Side-chain swaps in a minibinder against a clostridial DUF protein

The target was a domain of unknown function (DUF) from Clostridia, based on an E. rectale gene description.

Target sequence: MKKEDLLRAGCMVPDTLQEAMRSGRQEMAEGDEEALETYVCRLLEENGRENTYFDFYFGTLSREEQSRAETVLSLEQVRFLHEYGLPDNREDVYFSFEESLFAIALRLSVTQMLFSTFYFPMLRKTVWSSYEGKFIVFSYE

Starting sequence of the 81-residue minibinder: MTEEEKIEIDKKKYKAIKKQFPHVNTGLDAYRLARKIEVLLWDINQHRENKKAQKLYAKADKLYEKIDARYKRLLAEKAAQ

Structure prediction before any mutation:
């Protein structure tokens, strides 16, 4: 999927931090890996799976960079990534919810290997994963 | 913790990122450093009425632009292989 597809779905998709901060409200979700995974999964349930989107830049990484990111994944998850056939260009980095890929993107985000953005348009929230157990949550109207 | 103390912590984080930047040679490492400085910019912006924070924000924003430019260059070099 492309950025325009997310915009049509009602997602707030900022290109820069400055643009995101102009969205009105920002808050911090803070915790350890389990707490942040639980938080994101709660938003997923509230927003509805069919209306949830995320970005995932894994396909744009070199083989060496992919191998480093894979060190925090299970063997089953690594196999799933290899079989999925992710796009390797910067335009095709947006995805609608799929359980296995979403779980991988979330795992990589909470372990700080590769950060994804999670889009919850029914809740009017966009979640930027980040360092130090801190996810930035943007709420919009 | 006082606002001045928080800004001093942010300044130390800025200096650490600036020190790391010359050693960033992969797309993933550039991407991770860009995210680190984005979070720092958000932290500094919480004190945006403070003049010291305004100066630090301007420095961090310029460094972000350099990190982002390197990230895009590293991706373009990968795509050309």
């Amino acid at each position: 999927m492309k950025k325009e597809d997310l915009l049509r779905a009602g997602c707030m998709v900022p290109d820069t931090l400055q643009e995101a901060m102009r969205s009105g409200r920002q808050e911090m979700a803070e915790g350890d890996e389990e707490a942040l995974e639980t938080y994101v999964c709660r938003l997923l349930e509230e927003n509805g799976r069919e209306n949830t989107y995320f970005d995932f830049y894994f396909g744009t990484l070199s083989r060496e960079e992919q191998s480093r990111a894979e060190t925090v994944l299970s063997l089953e998850q690594v196999r799933f990534l290899h079989e999925y056939g992710l796009p390797d260009n910067r335009e095709d980095v947006y995805f609608s919810f799929e359980e296995s890929l979403f779980a991988i993107a979330l795992r990589l985000s909470v372990t700080q290997m590769l950060f994804s953005t999670f889009y919850f348009p029914m809740l009017r929230k966009t979640v930027w994963s980040s360092y130090e157990g801190k996810f930035i949550v943007f709420s919009y109207e | 913790m006082t606002e001045e103390e928080k800004i001093e912590i942010d300044k130390k984080k800025y200096k650490a990122i600036k020190k790391q930047f010359p050693h960033v040679n992969t797309g993933l490492d550039a991407y991770r450093l860009a995210r680190k400085i984005e979070v720092l910019l958000w932290d500094i912006n919480q004190h945006r009425e403070n003049k010291k924070a305004q100066k630090l924000y301007a420095k961090a924003d310029k460094l972000y632009e350099k990190i982002d430019a390197r990230y895009k260059r590293l991706l373009a070099e990968k795509a050309a292989q």

All structures and outcomes here were computed, and none came from a binding measurement.

Round 1 swapped G to I at position 27, in the binder's second helix, and the design was far more likely to bind, by the model. Glycine had offered only a backbone hydrogen bond to target E65. Isoleucine kept that bond and also packed against target L61, probably covering a hydrophobic spot that glycine could not reach. This variant became the incumbent.

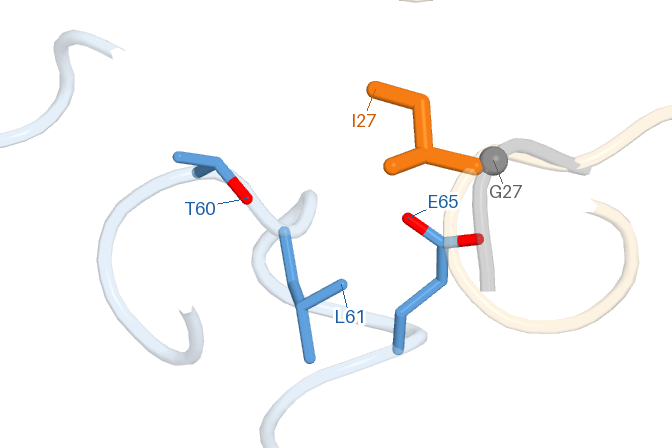
G to I at position 27, with the old residue in gray, the new one in orange and target T60, L61 and E65 in blue. These views use one predicted model apiece and draw its polar contacts as dashes; a bond that most other predictions lack is treated as absent in the text.

In round 2, R to W at position 35 was predicted to be harmful. Arginine had lain against target F115, W128 and S130 and hydrogen-bonded to the backbone of S129. Tryptophan retained that bond and much of the packing, so the cost may have come from losing the charge or flexibility of arginine. The incumbent stayed.

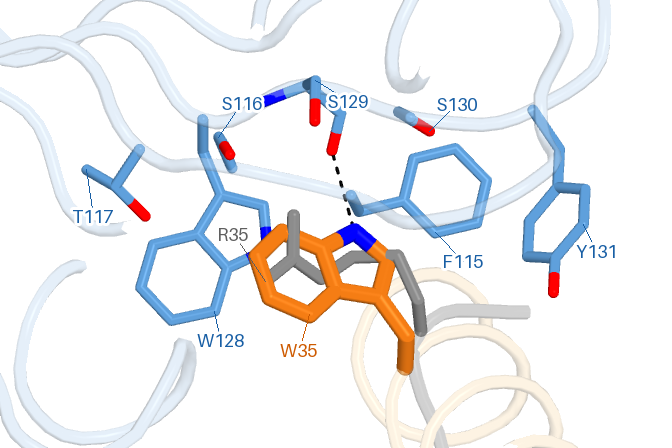
R to W at position 35, with target F115, S116, W128, S129 and S130.

Round 3 tried R to T at position 32, which made binding far less likely, by the model. Although close to the like-charged target R68, arginine had hydrogen-bonded to the backbones of target Q112 and M113, packed on M113 and bonded through its own backbone to Y131. Threonine only grazed target F115 and was presumably too short to replace these links. Arginine was retained.

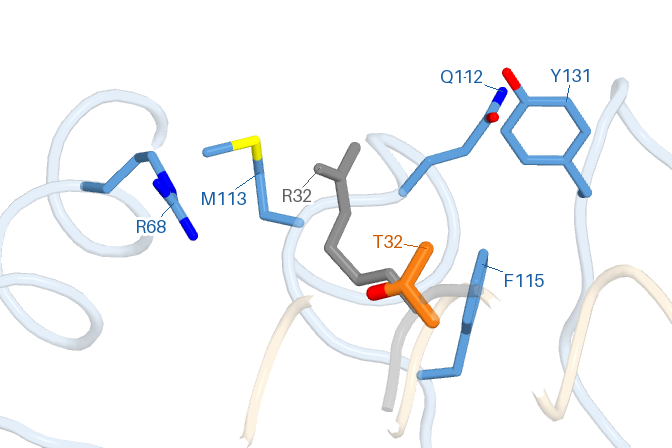
R to T at position 32, with target R68, Q112, M113, F115 and Y131.

R to P at position 32, in round 4, was predicted to be very harmful and was discarded. The binder could no longer be placed reliably on the target. Proline cannot donate the hydrogen bonds that arginine made to target Q112 and M113, and it may also have distorted the binder's second helix.

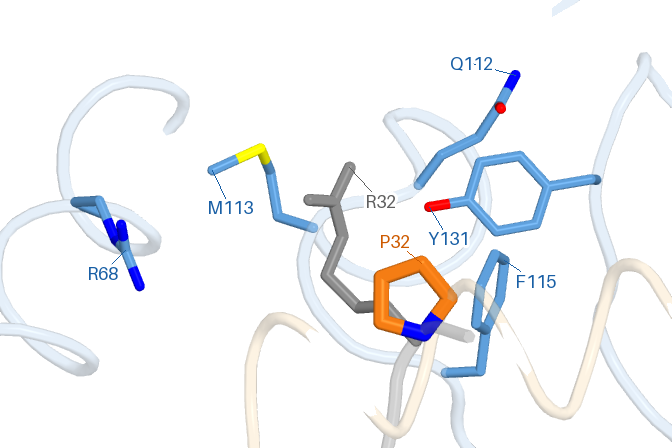
R to P at position 32, shown with target R68, Q112, M113, F115 and Y131.

Round 5 swapped L to F at position 28, giving a design far less likely to bind, by the model. Leucine had sat among target L61, E65 and R68. Phenylalanine still touched the first two, but the backbone bonds from binder positions 27 and 28 to target E65 disappeared, as did the salt bridge between binder D29 and target R68. The larger ring probably fitted poorly and displaced its neighbours, and the swap was dropped.

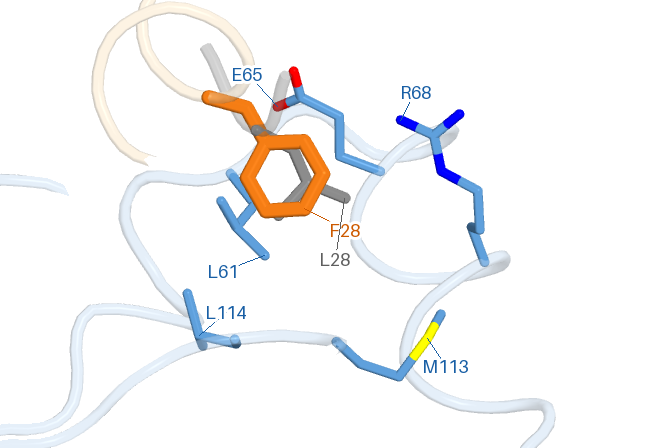
L to F at position 28, with target L61, E65, R68, M113 and L114.

Round 6 combined L to Y at position 28 with R to N at position 35, a pair predicted to be very harmful. No dependable binding geometry emerged, and the incumbent stood. Tyrosine may have crowded the site by target L61, and asparagine may have fallen short of target S129, but the two effects could not be separated.

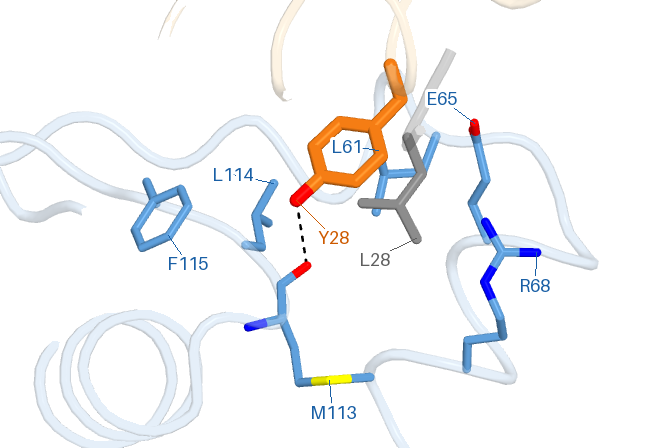
L to Y at position 28, with target L61, E65, R68, M113, L114 and F115.

With R to M at position 35, the round 7 design was far less likely to bind, by the model, and was set aside. Methionine packed against the target aromatics F115, W128 and Y131 but made no hydrogen bond to the backbone of S129. Since tryptophan had kept that bond and cost less, the site appeared to need a donor on a long side chain as well as packing.

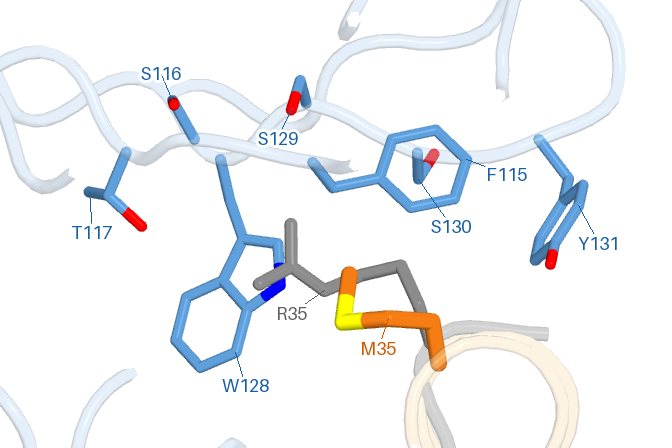
R to M at position 35, with target F115, W128, S129, S130 and Y131.

Round 8 swapped D to E at position 29, which was predicted to be very harmful. Aspartate had formed a salt bridge with target R68, whereas glutamate held no lasting contact, and binder I27 and L28 each lost an interaction. The charge was unchanged, suggesting that the extra methylene misplaced the carboxylate. Aspartate stayed.

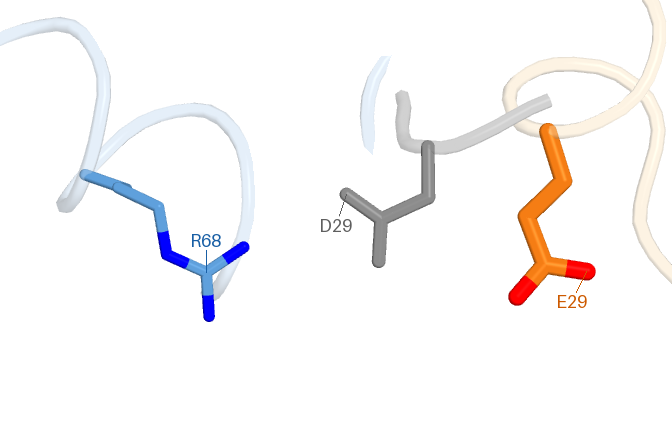
D to E at position 29, with target R68.

Round 9 paired L to V at position 28 with Y to T at position 64, and binding was far less likely, by the model. The variant had no trustworthy placement and was rejected. Leucine had packed against target L61, E65 and R68, while the third-helix tyrosine had only brushed target T16 and Q18. Both replacements are smaller, β-branched and less suited to helices, so either could have been responsible.

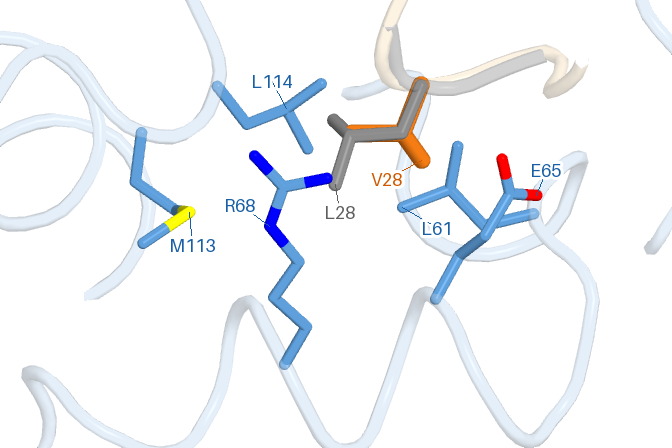
L to V at position 28, with the variant laid onto the earlier design's pose beside target L61, E65, R68, M113 and L114.

In round 10, T to N at position 26, in the loop before the binder's second helix, was predicted to be helpful. Threonine had hydrogen-bonded to target E65, and asparagine packed against it instead. Binder R35 gained contact with target Y131 and binder K78 with target L61, while binder L28 lost its backbone bond to E65. These mixed changes did not clearly explain the gain. The variant became the incumbent, carrying N26 and I27.

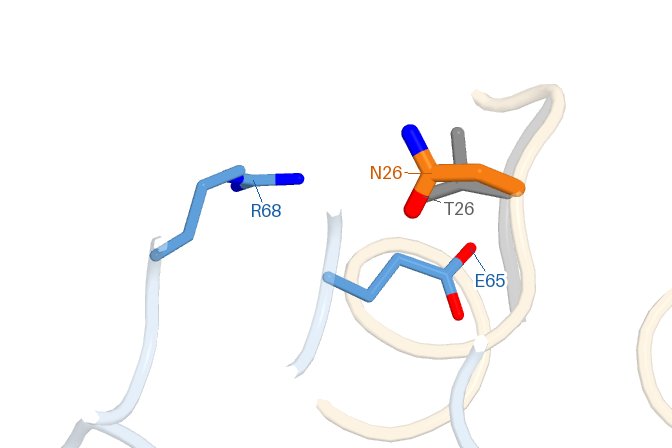
T to N at position 26, with target E65 and R68.

Y to F at position 31, the swap of round 11, was predicted to be harmless but brought no advantage. Phenylalanine preserved the packing against target Y57, L114 and F115 and gave up the hydrogen bond to the F115 backbone. The tyrosine hydroxyl therefore seemed dispensable. The incumbent was unchanged.

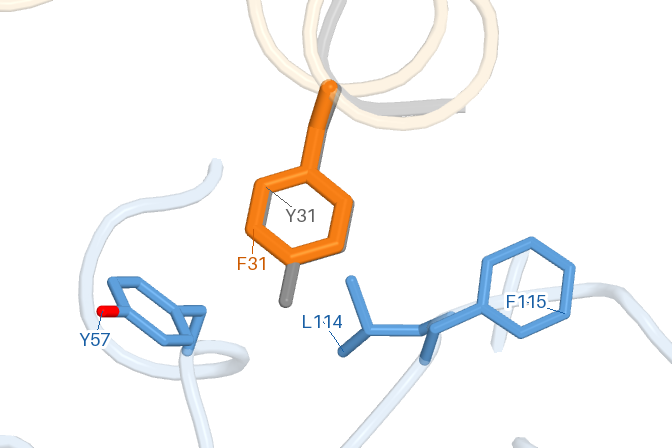
Y to F at position 31, with target Y57, L114 and F115.

Round 12 tested Y to H at position 31 and left the design about as likely to bind, by the model. Histidine lost contact with target Y57 but kept the packing on L114 and F115 and the bond to the F115 backbone. All three residues laid a flat ring against target L114 and F115, which was plausibly the feature that mattered. Tyrosine remained in the incumbent.

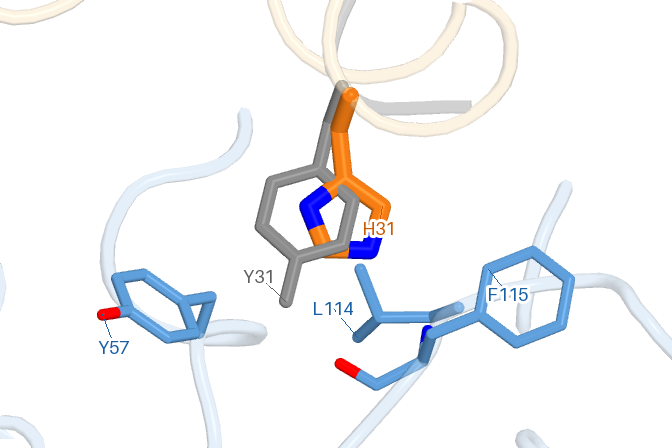
Y to H at position 31, shown with target Y57, L114 and F115.

In round 13, D to I at position 29 was predicted to be very harmful and was not kept. The model found no convincing arrangement of the complex. Isoleucine cannot form the salt bridge that aspartate made with target R68, and together with the glutamate result this suggested that both charge and length counted here.

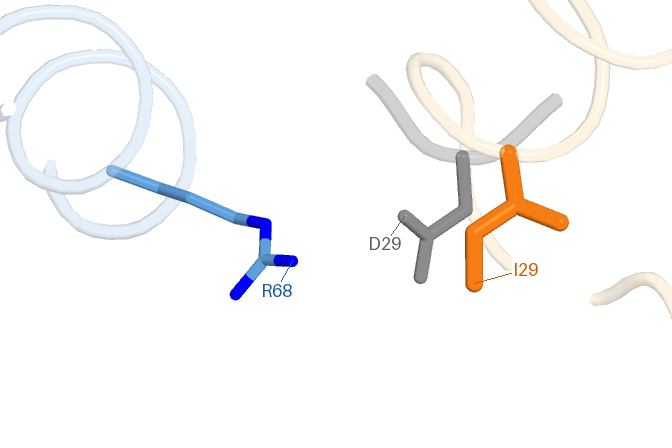
D to I at position 29, with target R68.

Round 14 combined V to N at position 39 with Y to F at position 64, and the design was more likely to bind, by the model. Valine had simply rested against target S130, whereas asparagine hydrogen-bonded to both S130 and E132, apparently a better match for this polar patch. Phenylalanine packed against target T16 and Q18, where tyrosine had only skimmed T16. Binder E38 also gained a bond to the backbone of target L17, and binder Y57 reached target M21. Neither swap was tested alone, so the gain belonged to the pair, and both entered the incumbent.

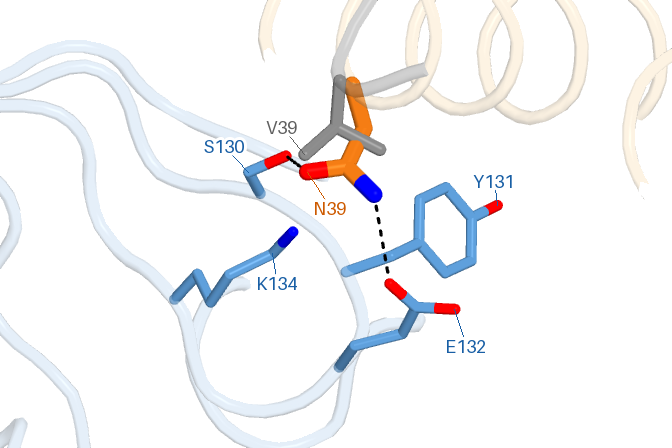
V to N at position 39, with target S130, Y131, E132 and K134.

Round 15 brought together I to H at position 27 and W to Y at position 42, which were jointly predicted to be very harmful. Histidine traded the packing on target L61 for contacts and added hydrogen bonds with T60 and E65. Tyrosine kept target Q26 and I136 but touched M28 in place of M21, and binder D43 lost its salt bridge to target K134. The new polar contacts may not have repaid the lost hydrophobic ones, although neither swap could be blamed alone. Both were dropped.

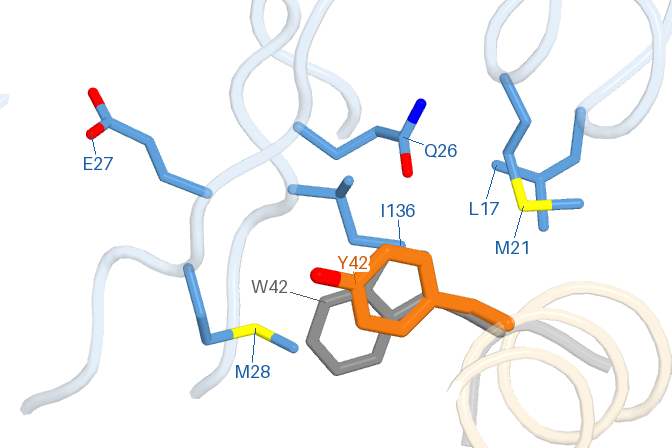
W to Y at position 42, with target L17, M21, Q26, M28 and I136.

After F to Q at position 64 in round 16, binding was far less likely, by the model. Glutamine made no stable contact where phenylalanine had packed on target T16 and Q18. Farther away, binder Y31 lost its hold on target F115, and binder E38 its bond to target L17. The ring may thus have helped to seat the binder as a whole, and it was retained.

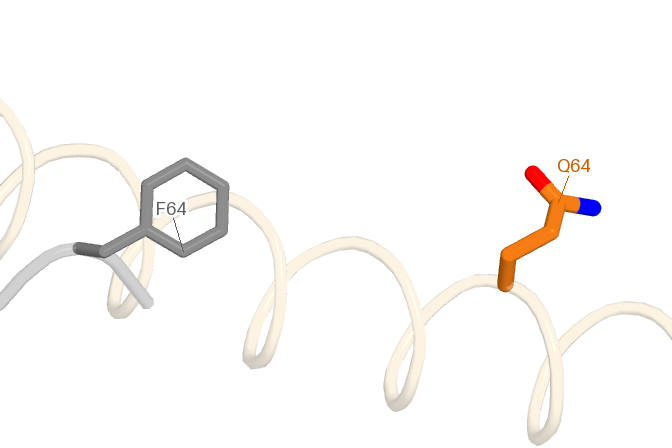
F to Q at position 64, with the old binder laid onto the new pose and no target residue near enough to be drawn.

Round 17 swapped K to D at position 72, in the third helix, and was predicted to be harmless, with no clear gain. Lysine had packed against target R90 despite their like charges, and aspartate formed a salt bridge with it. An ion pair with a loop residue may add little if water competes for both partners. The incumbent kept lysine.

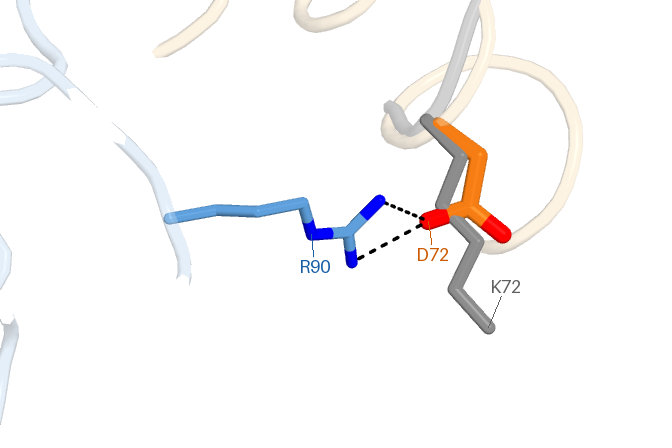
K to D at position 72, with target R90.

In round 18, K to H at position 78 made the design neither clearly more nor less likely to bind, by the model. Near the end of the third helix, lysine had lain against target T60 and L61, and histidine touched S62 instead. Binder L28 regained its backbone bond to target E65. One peripheral contact seemed to substitute for another, and the swap was not carried forward.

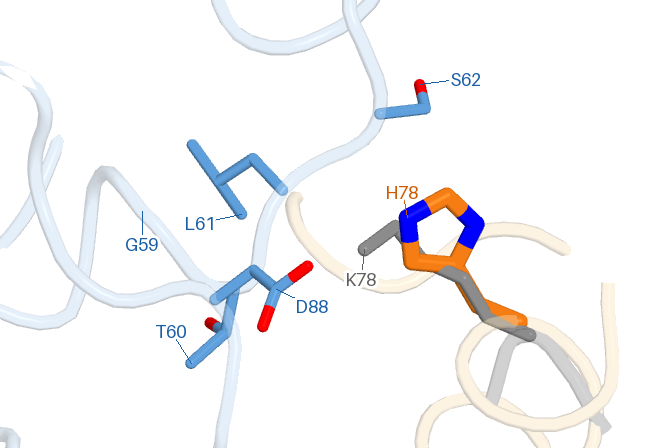
K to H at position 78, with target G59, T60, L61, S62 and D88.

The best design overall was the incumbent from round 14, which was far more likely to bind than the start, by the model, and had a confidently predicted interface. It carried T to N at position 26, G to I at position 27, V to N at position 39 and Y to F at position 64.

Final sequence: MTEEEKIEIDKKKYKAIKKQFPHVNNILDAYRLARKIENLLWDINQHRENKKAQKLYAKADKLFEKIDARYKRLLAEKAAQ

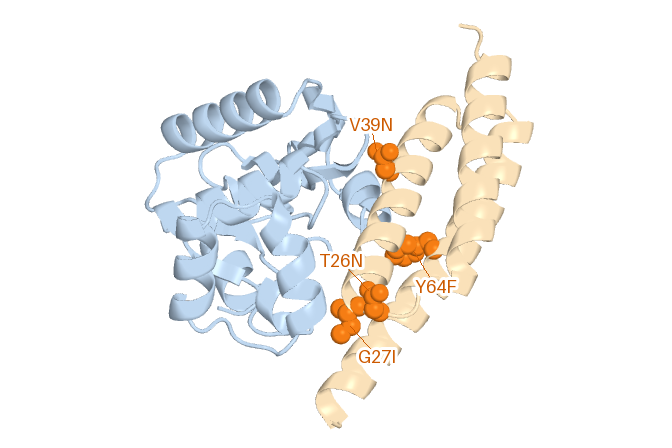
The whole final complex, with the target in pale blue, the binder in pale orange and the side chains that differ from the start as orange spheres.

Taken together, the predictions favored an interface carried mainly by the binder's second helix. Around its start they preferred asparagine to threonine at position 26, a hydrophobic isoleucine at 27 against target L61, leucine at 28 among target L61, E65 and R68, and the short acid aspartate at 29 to pair with R68. Positions 32 and 35 were best served by arginine, which could both pack on the target and donate hydrogen bonds to its backbone. Position 31 accepted tyrosine, phenylalanine or histidine as a ring against target L114 and F115. Farther along, the predictions favored polar asparagine at 39, facing target S130 and E132, together with phenylalanine at 64 against target T16 and Q18. Tryptophan at 42 covered target M21, Q26 and I136, although its value was tested only in a paired swap.

The predictions disfavored threonine or proline at position 32, loss of the long hydrogen-bond donor at 35, a bulky ring at 28, a longer or uncharged residue at 29 and a flexible polar one at 64. Similar chemistry was no guarantee of a tolerated swap in the closely fitted stretch beside target E65 and R68, whereas the swaps at positions 72 and 78, even one that added a salt bridge, made little difference to predicted binding.